The target is the Co2+/Mg2+ efflux protein ApaG from Flavobacteriia.

Target sequence: MTRKTINNIKISVKTNFRDDVSDVNHGSYLYNYRIVIQNLGINEIQLLRRYWKIEHLNHGASIVSGEGVVGEQPILQQNEVFAYMSGCQMIAPIGRMSGYYTFKDLVTGEVFPVEIPAFQLVYPAIMN

The binder is a nanobody, and its starting sequence is: EVQLVESGGGLVQAGGSLRLSCVASGISDTSARKAWYRQPPGNERDWVATILGGSTYYADSVKGRFTVSRDNAKNTLYLQMNSLEPEDTATYYCWDMFNQIWGQGTLVTVSS

Computed backbone of the complex, before any changes:
Amino acid sequence: MTRKTINNIKISVKTNFRDDVSDVNHGSYLYNYRIVIQNLGINEIQLLRRYWKIEHLNHGASIVSGEGVVGEQPILQQNEVFAYMSGCQMIAPIGRMSGYYTFKDLVTGEVFPVEIPAFQLVYPAIMN
Amino acid sequence: EVQLVESGGGLVQAGGSLRLSCVASGISDTSARKAWYRQPPGNERDWVATILGGSTYYADSVKGRFTVSRDNAKNTLYLQMNSLEPEDTATYYCWDMFNQIWGQGTLVTVSS
């Protein structure tokens, strides 16, 4: 589990390799990642957008960005938590995800980024 | 070393226009993760505008009057301020969100 608190927003990430649906013999490594976001600040905030950089060891990188997460733009009051799960297909046995969410402070109107803690996606068989 | 230098401030009459510049130097800015803030005399620093990647966002008090733009070749962020009002009088600061660095500010005075 990887955690980071920035601008009173705590982000936690837990990953899970999907052995059941991966096809490693054909270079398909599937993972779930669970994101937990908690508003530790006083003001109500809304997640507006996501930006992900996805790196595949020795196979380059790609960008995924868009509005919301899992079809939602959650609004979080003080101490409120939002959690979601999503998937990522890697074409290499080692990869890395990093990026940021764009939030809006619904009291002040300010829009600001919150970095997502970078995490590795490692195929378990190479972790000996 | 990363530095931000704002310029373009000055005295302008109400209804006028100014364009502020924020020039970044050093190994700082491979993306547009920047903001403009302003501090009116005797008051706290207020958010003005944010640019994140290709998206721009504005405080309600400046929407439709202020526009953020970027010249990637010059590593410069601009704030075009139109229809200026006396309430826009402030020191304007550029903020680099990635490096968490402020510029030194440029003063804008709007006279009635």

Every structure and every binding outcome discussed here is computed, not measured at the bench, so treat them all as predictions.

Start with three substitutions in the binder: R to F at position 33 in CDR1, and W to F at position 95 and Q to D at position 100, both in CDR3. Does this variant bind the target more tightly than the starting design does?

Result: No, much less tightly, by prediction, so the starting design stands. Before the change, binder R33 packs against the target's Y100, while W95 and Q100 have no steady contact. The variant's pose is too uncertain to read. The old contacts alone don't explain so large a drop, and the three changes can't be separated.

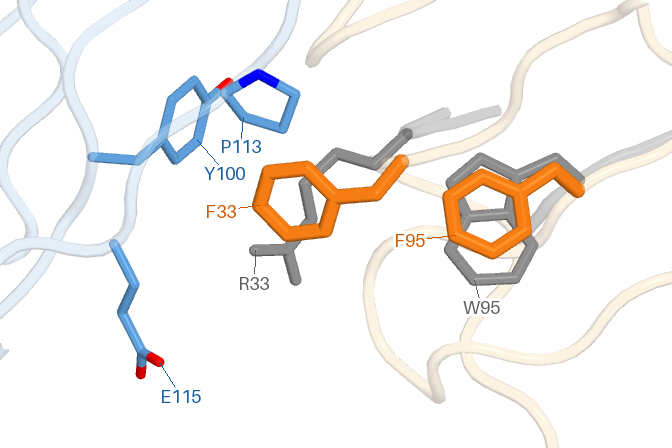
The binder's R to F at position 33 and W to F at position 95, old side chains gray and new ones orange, near target residues Y100, P113 and E115 in blue. These views use one predicted model apiece and draw its polar contacts as dashes; the text goes by what most predictions agree on, which may be fewer bonds.

Now return to the starting design and make four substitutions: R to V at position 33 in CDR1, then L to V at 52, S to T at 55 and Y to W at 57, all in CDR2. Is this an upgrade over the best design so far for binding?

Result: No, it's a large predicted downgrade, and it is dropped. R33 had packed on target Y100, L52 on T102 and P113, and Y57 on V111; S55 only grazed R49. None of the replacements can be placed reliably. One plausible reason is size: valine is smaller than either residue it replaces, so it may fill less space.

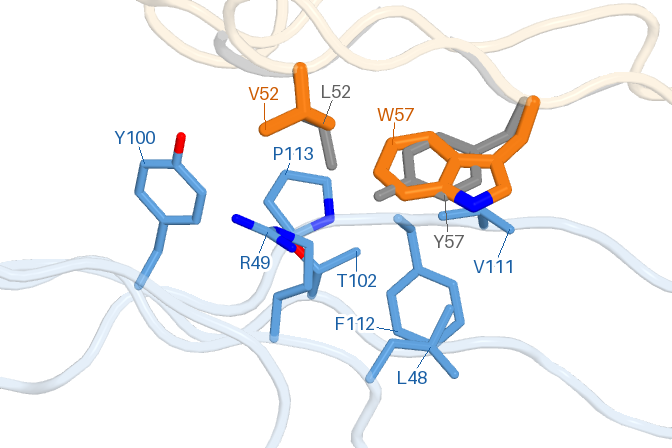
Y to W at position 57 and L to V at position 52 of the binder, laid onto the earlier design's pose, near target residues R49, T102, V111 and P113.

Stay in CDR2 of the same design: L to E at position 52, S to E at 55, Y to W at 57. Sort this trial into one of three bins: stronger binder, weaker binder, or no change.

Result: Weaker binder, by a wide predicted margin; the best design so far is unchanged. L52 is an oily side chain resting on target T102 and P113, and Y57 covers V111. The new contacts can't be trusted. Glutamate's charge probably suits a proline surface poorly, though the three substitutions were never tested apart.

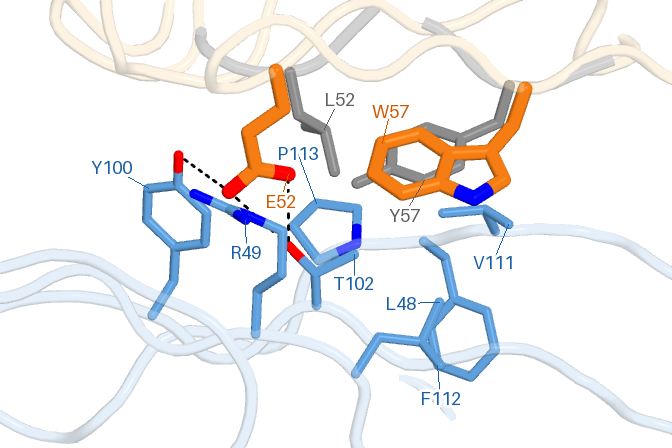
L to E at position 52 and Y to W at position 57 of the binder, near target residues R49, T102, V111 and P113.

What if position 52 grows instead? Take L to W at 52 and Y to D at 57 in CDR2, with M to K at 97 in CDR3. Is the combination harmful or helpful?

Result: Harmful, apparently, and strongly so in the predictions; it goes no further. L52 and M97 both pack on target P113, and Y57 packs on V111. The variant offers no dependable pose. Two of the three changes put a charge where an uncharged side chain had met the target, which may cost favorable packing.

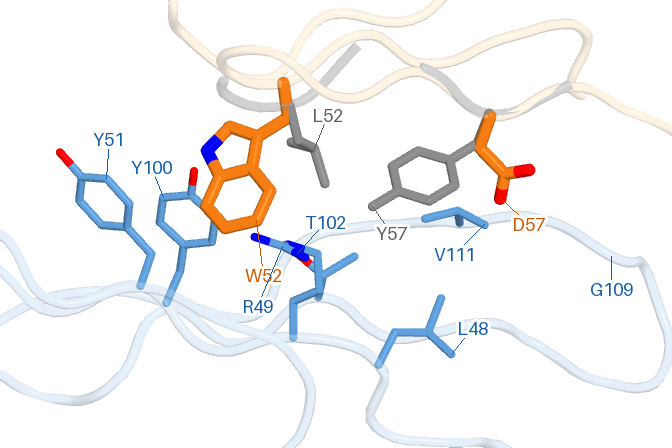
L to W at position 52 and Y to D at position 57 of the binder, laid onto the earlier design's pose, near target residues R49, T102 and V111.

Next, think about S to T at position 55 and Y to H at 57 in CDR2, together with F to W at 98 in CDR3. Worth it for the binder?

Result: Probably not; binding is predicted to fall, though less drastically than in the trials so far. The best design so far stays. Y57 is the main contact at stake, packing on target V111, while S55 and F98 only brush R49 and E115. The new pose is unclear. Histidine is more polar than tyrosine and may cover V111 less well.

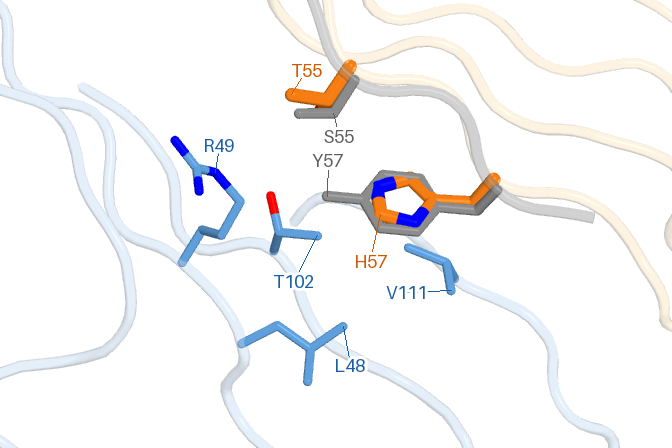
Y to H at position 57 and S to T at position 55 of the binder, near target residues R49, T102 and V111.

Here is another set on the same design: L to W at position 52 and Y to R at 57 in CDR2, and M to W at 97 in CDR3. Is it bad news for binding?

Result: Yes, predicted binding suffers badly, and the set is discarded. L52 and M97 had shared target P113, with Y57 on V111. Where the new side chains settle can't be said with confidence. Two bulky tryptophans may crowd this surface, but arginine arrives with them, so the blame can't be assigned.

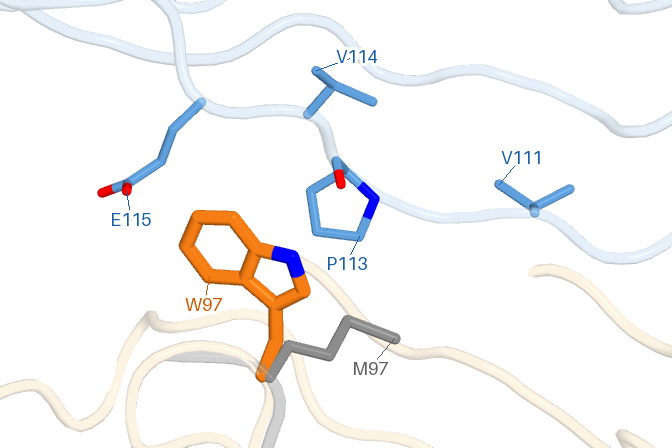
M to W at position 97 of the binder, laid onto the earlier design's pose, near target residues V111, P113, V114 and E115.

Consider four substitutions at once: R to F at position 33 in CDR1, L to M at 52 in CDR2, and W to F at 95 plus M to I at 97 in CDR3. Does this variant bind the target more tightly than the best design so far?

Result: Yes, more tightly, by prediction, and all four are carried forward. F33 keeps target Y100 and adds P113. M52 keeps T102 and P113 and adds V111 and F112. I97 still packs on P113, F95 touches nothing steadily, and the unchanged F98 now reaches P113. A fuller uncharged surface is the likely reason, shared among the changes. F33 and F95 also appeared in the first, failed trial, so neither guarantees a gain.

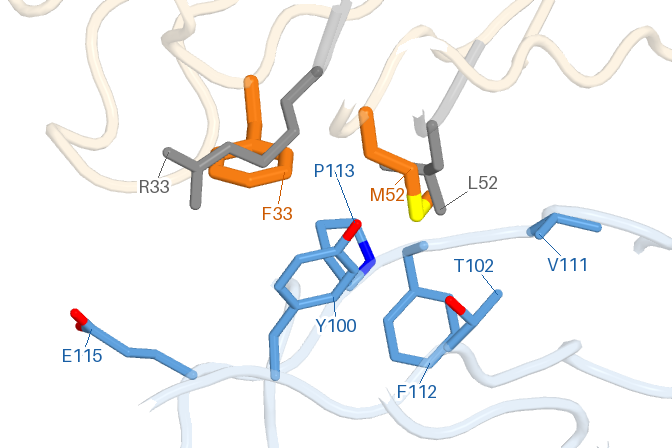
L to M at position 52 and R to F at position 33 of the binder, near target residues Y100, T102, V111, F112 and P113.

From this new design, try G to S at position 54 and T to I at 56 in CDR2, with Q to D at 100 in CDR3. Is that an upgrade for binding?

Result: Yes, it's a predicted upgrade, and it becomes the best design so far. The contacts give little clue why. Positions 54 and 56 have no steady contact before or after, and Q100's faint touch on target I6 and N7 disappears. The gain isn't explained by what the side chains meet.

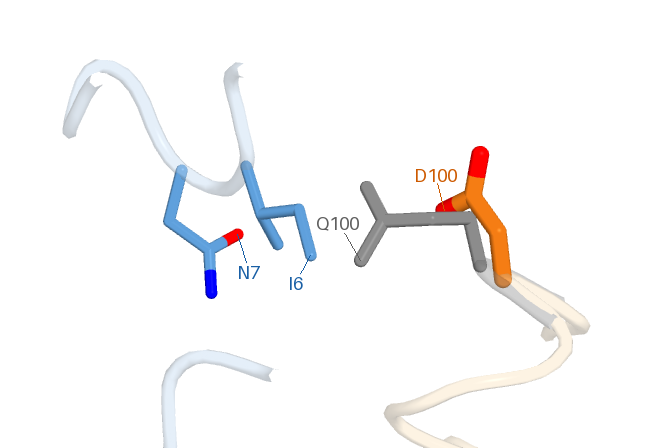
Q to D at position 100 of the binder, near target residues I6 and N7.

Now trim three side chains: F to V at position 33 in CDR1, Y to V at 57 in CDR2, F to I at 98 in CDR3. Stronger binder, weaker binder, or no change?

Result: Weaker binder, and much weaker, the predictions say; the trio is rejected. F33 packs on target Y100, Y57 on V111, and F98 on P113 and E115. The variant's own contacts can't be read. All three substitutions remove an aromatic ring, so lost contact area is a fair inference.

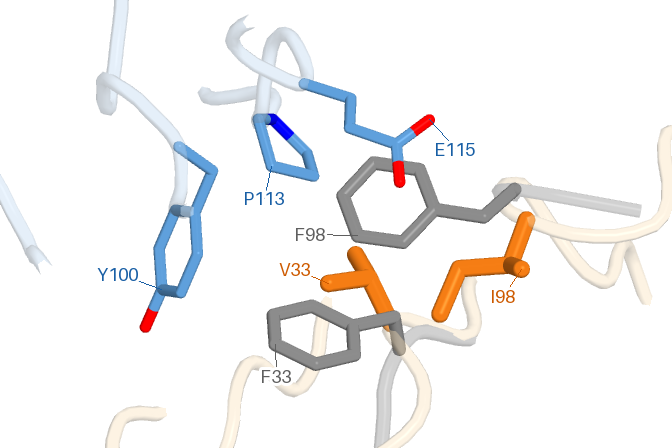
F to I at position 98 and F to V at position 33 of the binder, laid onto the earlier design's pose, near target residues Y100, P113 and E115.

Go the other way at position 98, F to W in CDR3, along with S to V at 31 in CDR1 and S to D at 55 in CDR2. Harmful or helpful?

Result: Helpful, apparently: predicted binding improves, and all three substitutions are kept. F98 already packs on target P113 and E115; W98 holds both and adds Y100 and V114. Positions 31 and 55 have no steady contact either way. The larger aromatic surface is the likeliest contributor, though the trial doesn't isolate it.

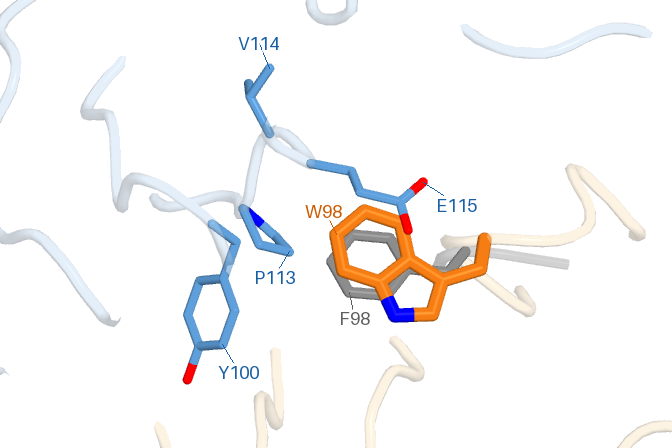
F to W at position 98 of the binder, near target residues Y100, P113, V114 and E115.

With W98 in place, think about reverting it, W to F at position 98, while changing M to I at 52 and Y to R at 57 in CDR2. Worth it?

Result: Probably not; a large fall in binding is predicted, and the best design so far remains. This time the contacts are readable. I52 gains target Y100 but loses T102, R57 keeps V111 but loses T102, and F98 loses Y100. F33 gains P113, while W47 in the framework lets go of V111. Less coverage of T102 may matter, but the losses come together.

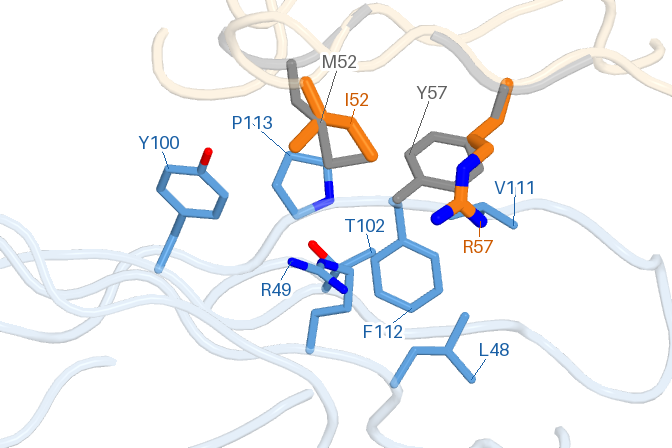
M to I at position 52 and Y to R at position 57 of the binder, near target residues Y100, T102, V111, F112 and P113.

Next come four polar or small replacements: F to N at position 33 in CDR1, T to E at 50 in CDR2, and D to H at 96 plus D to A at 100 in CDR3. Bad news for binding?

Result: Yes, binding suffers heavily in the predictions, and none is kept. F33 had packed on target Y100, and the side chain of T50 had hydrogen-bonded to the backbone of V111. D96 and D100 had no steady contact. No reliable pose emerges. Asparagine lacks the ring that lay against Y100, which may be part of the cost.

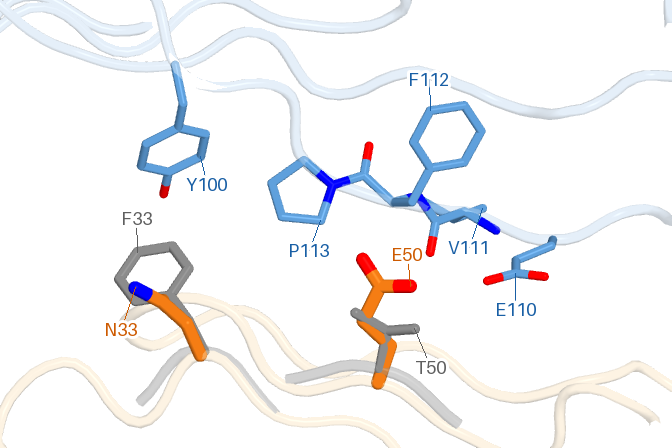
T to E at position 50 and F to N at position 33 of the binder, laid onto the earlier design's pose, near target residues Y100, E110, V111 and P113.

What about trading sizes: F to W at position 33 in CDR1, with W to V at 98 and D to Y at 100 in CDR3? Does this variant bind more tightly than the best design so far?

Result: No, far less tightly, by prediction, so it is set aside. W33 keeps target Y100 and gains P113, but V98 loses all four of W98's partners: Y100, P113, V114 and E115. The binder's new Y100 only grazes target N7. The whole pose shifts, and M52 loses T102, V111 and F112. Valine is probably too small to replace tryptophan here.

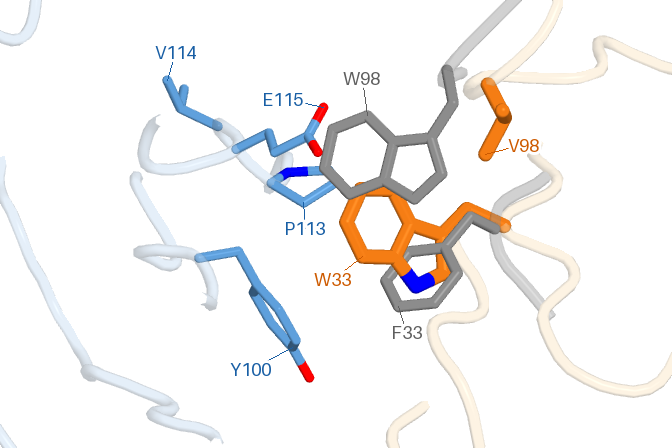
W to V at position 98 and F to W at position 33 of the binder, near target residues Y100, P113, V114 and E115.

Try four more: F to V at position 33 in CDR1, then D to N at 96, I to A at 97 and D to E at 100 in CDR3. An upgrade for binding?

Result: No, it's a steep predicted downgrade, and the design is left as it was. F33 packs on target Y100 and I97 on P113; D96 and D100 have no steady partner. The new arrangement is too uncertain to describe. Both contacting side chains shrink, which plausibly leaves the target less well covered.

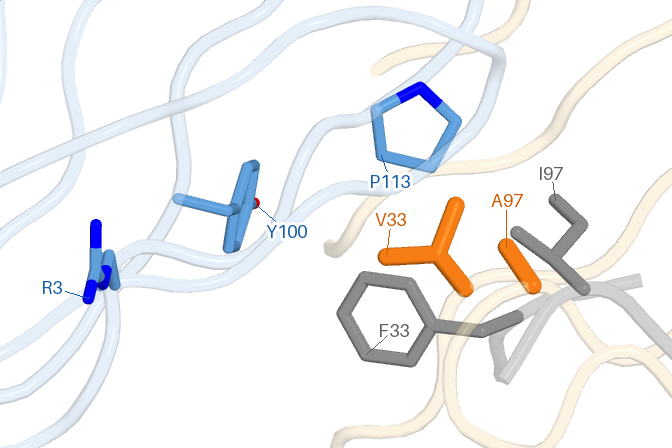
F to V at position 33 and I to A at position 97 of the binder, near target residues Y100 and P113.

Turn to T to S at position 50 and Y to D at 57 in CDR2, with F to W at 95 and D to L at 100 in CDR3. Which bin: stronger, weaker, or no change?

Result: Weaker binder, by a large predicted margin; nothing is carried over. T50's side chain hydrogen-bonds to the backbone of target V111, and Y57 packs on T102 and V111. Positions 95 and 100 lack steady contacts. The pose is unresolved. Serine keeps a hydroxyl group, so the loss of Y57's aromatic ring may weigh more, but that is only a guess.

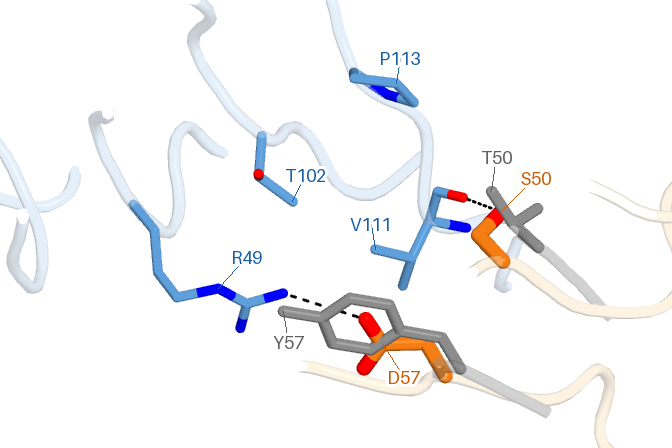
Y to D at position 57 and T to S at position 50 of the binder, near target residues R49, T102, V111 and P113.

Consider T to V at position 50 in CDR2, with I to V at 97 and D to N at 100 in CDR3. Harmful or helpful?

Result: Harmful, apparently, with much weaker binding predicted, so the best design so far holds. T50 bonds to the backbone of target V111, and I97 packs on P113. The replacements can't be located with confidence. Valine has no hydroxyl, so it can't make T50's side-chain hydrogen bond, a likely part of the loss.

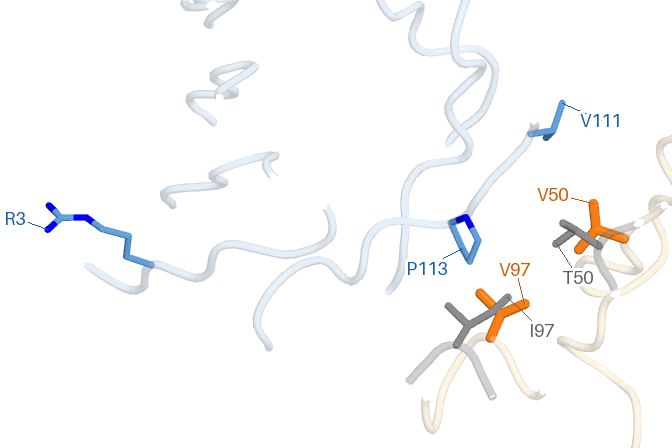
I to V at position 97 and T to V at position 50 of the binder, near target residues V111 and P113.

Suppose position 50 stays polar: T to N there in CDR2, with D to G at 96 and D to F at 100 in CDR3. Worth it?

Result: Probably not; binding is predicted to drop sharply, and the changes are abandoned. Only T50 had a steady contact, its hydrogen bond to the backbone of target V111. The variant's pose is not trustworthy. Asparagine can hydrogen-bond too, but its different size and shape may not suit this spot.

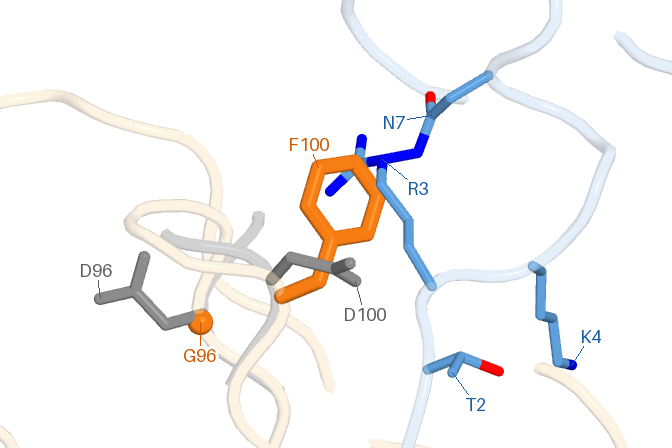
D to F at position 100 and D to G at position 96 of the binder, laid onto the earlier design's pose, near target residues T2, R3, K4 and N7.

Now Y to I at position 57 in CDR2, with F to I at 95 and I to N at 97 in CDR3. Is this bad news for binding?

Result: Yes, predicted binding falls a long way, and the substitutions are not adopted. Y57 had packed on target T102 and V111, and I97 on P113, while F95 had no steady contact. What replaces those contacts is unclear. Polar asparagine is probably a poor match for P113, but it isn't tested alone.

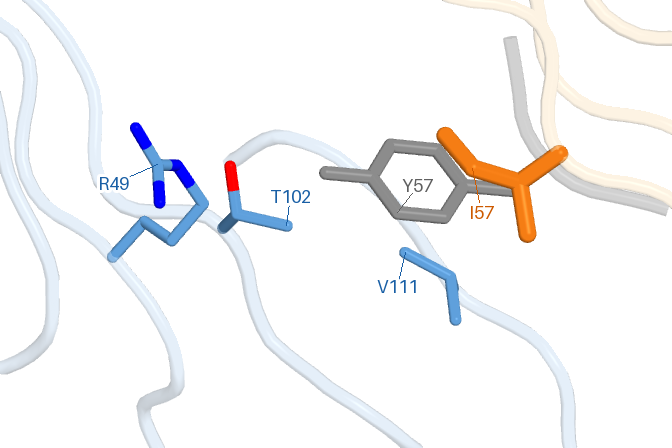
Y to I at position 57 of the binder, near target residues R49, T102 and V111.

Finally, put a charge at position 52, M to E in CDR2, with F to G at 95 and D to E at 100 in CDR3. Does the variant bind more tightly than the best design so far?

Result: No, far less tightly, by prediction, and it is not kept. E52 does gain a salt bridge with target R49 and a hydrogen bond to T102, but it gives up V111, F112 and P113. The pose shifts: F33 gains P113 and T50 packs on V111, while W47 loses V111 and W98 loses V114. The new polar contacts apparently don't repay the lost packing.

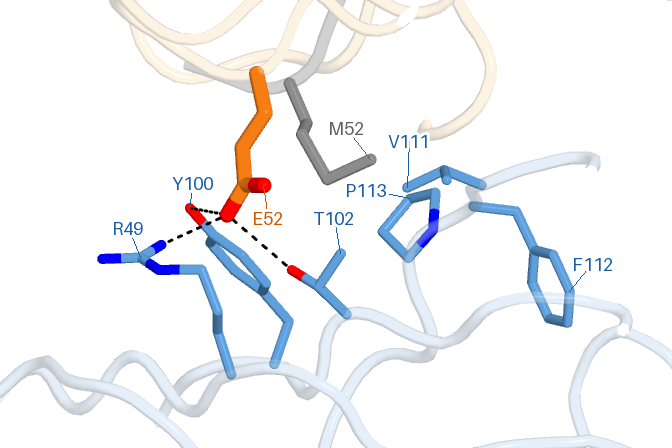
M to E at position 52 of the binder, near target residues R49, T102, V111, F112 and P113.

The overall best is therefore the design that took up S to V at position 31, S to D at 55 and F to W at 98, on top of the earlier gains. It is predicted to bind far better than the start, with moderate confidence in its interface.

Final binder sequence: EVQLVESGGGLVQAGGSLRLSCVASGISDTVAFKAWYRQPPGNERDWVATIMGSDIYYADSVKGRFTVSRDNAKNTLYLQMNSLEPEDTATYYCFDIWNDIWGQGTLVTVSS

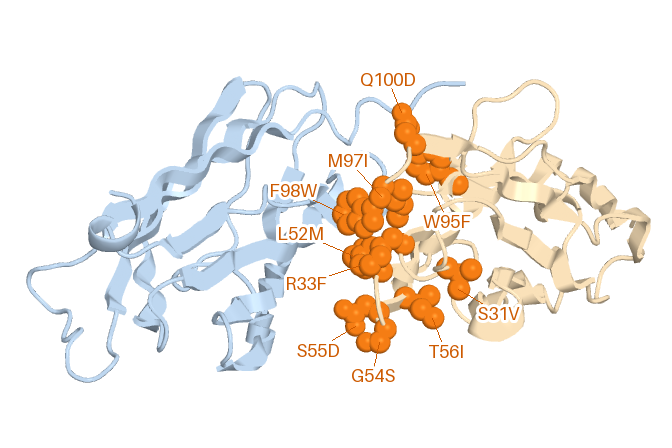
The whole final complex, target in pale blue and binder in pale orange, with the side chains that differ from the start shown as orange spheres.

So what does this target want from a binder? The predictions favor broad, mostly uncharged contact with the strand residues Y100, T102 and V111 to V114. At position 33, they favor phenylalanine against Y100; valine and asparagine appear only in losing sets, and so does tryptophan. At 52, methionine spans T102, V111, F112 and P113, and glutamate does poorly even with a salt bridge. At 98, tryptophan has the widest reach, though it also appeared in one losing set. At 97, isoleucine suits P113, while smaller, polar, charged or bulkier choices all came in sets that failed.

Keep T50, whose side chain bonds to the backbone of V111, and Y57, which covers T102 and V111. Every set that changed either one lost, though always with other substitutions present. In the framework, Y37 hydrogen-bonds to E110 and W47 packs on G109, E110 and V111; neither was varied, so keeping them is the cautious choice.

Avoid trading this packing for charge or small side chains, and be wary of changing several contact residues at once. Positions without steady contacts, such as 95, 96 and 100, aren't proven free to vary: changes there turned up in both winning and losing sets at 95 and 100, and only in losing sets at 96.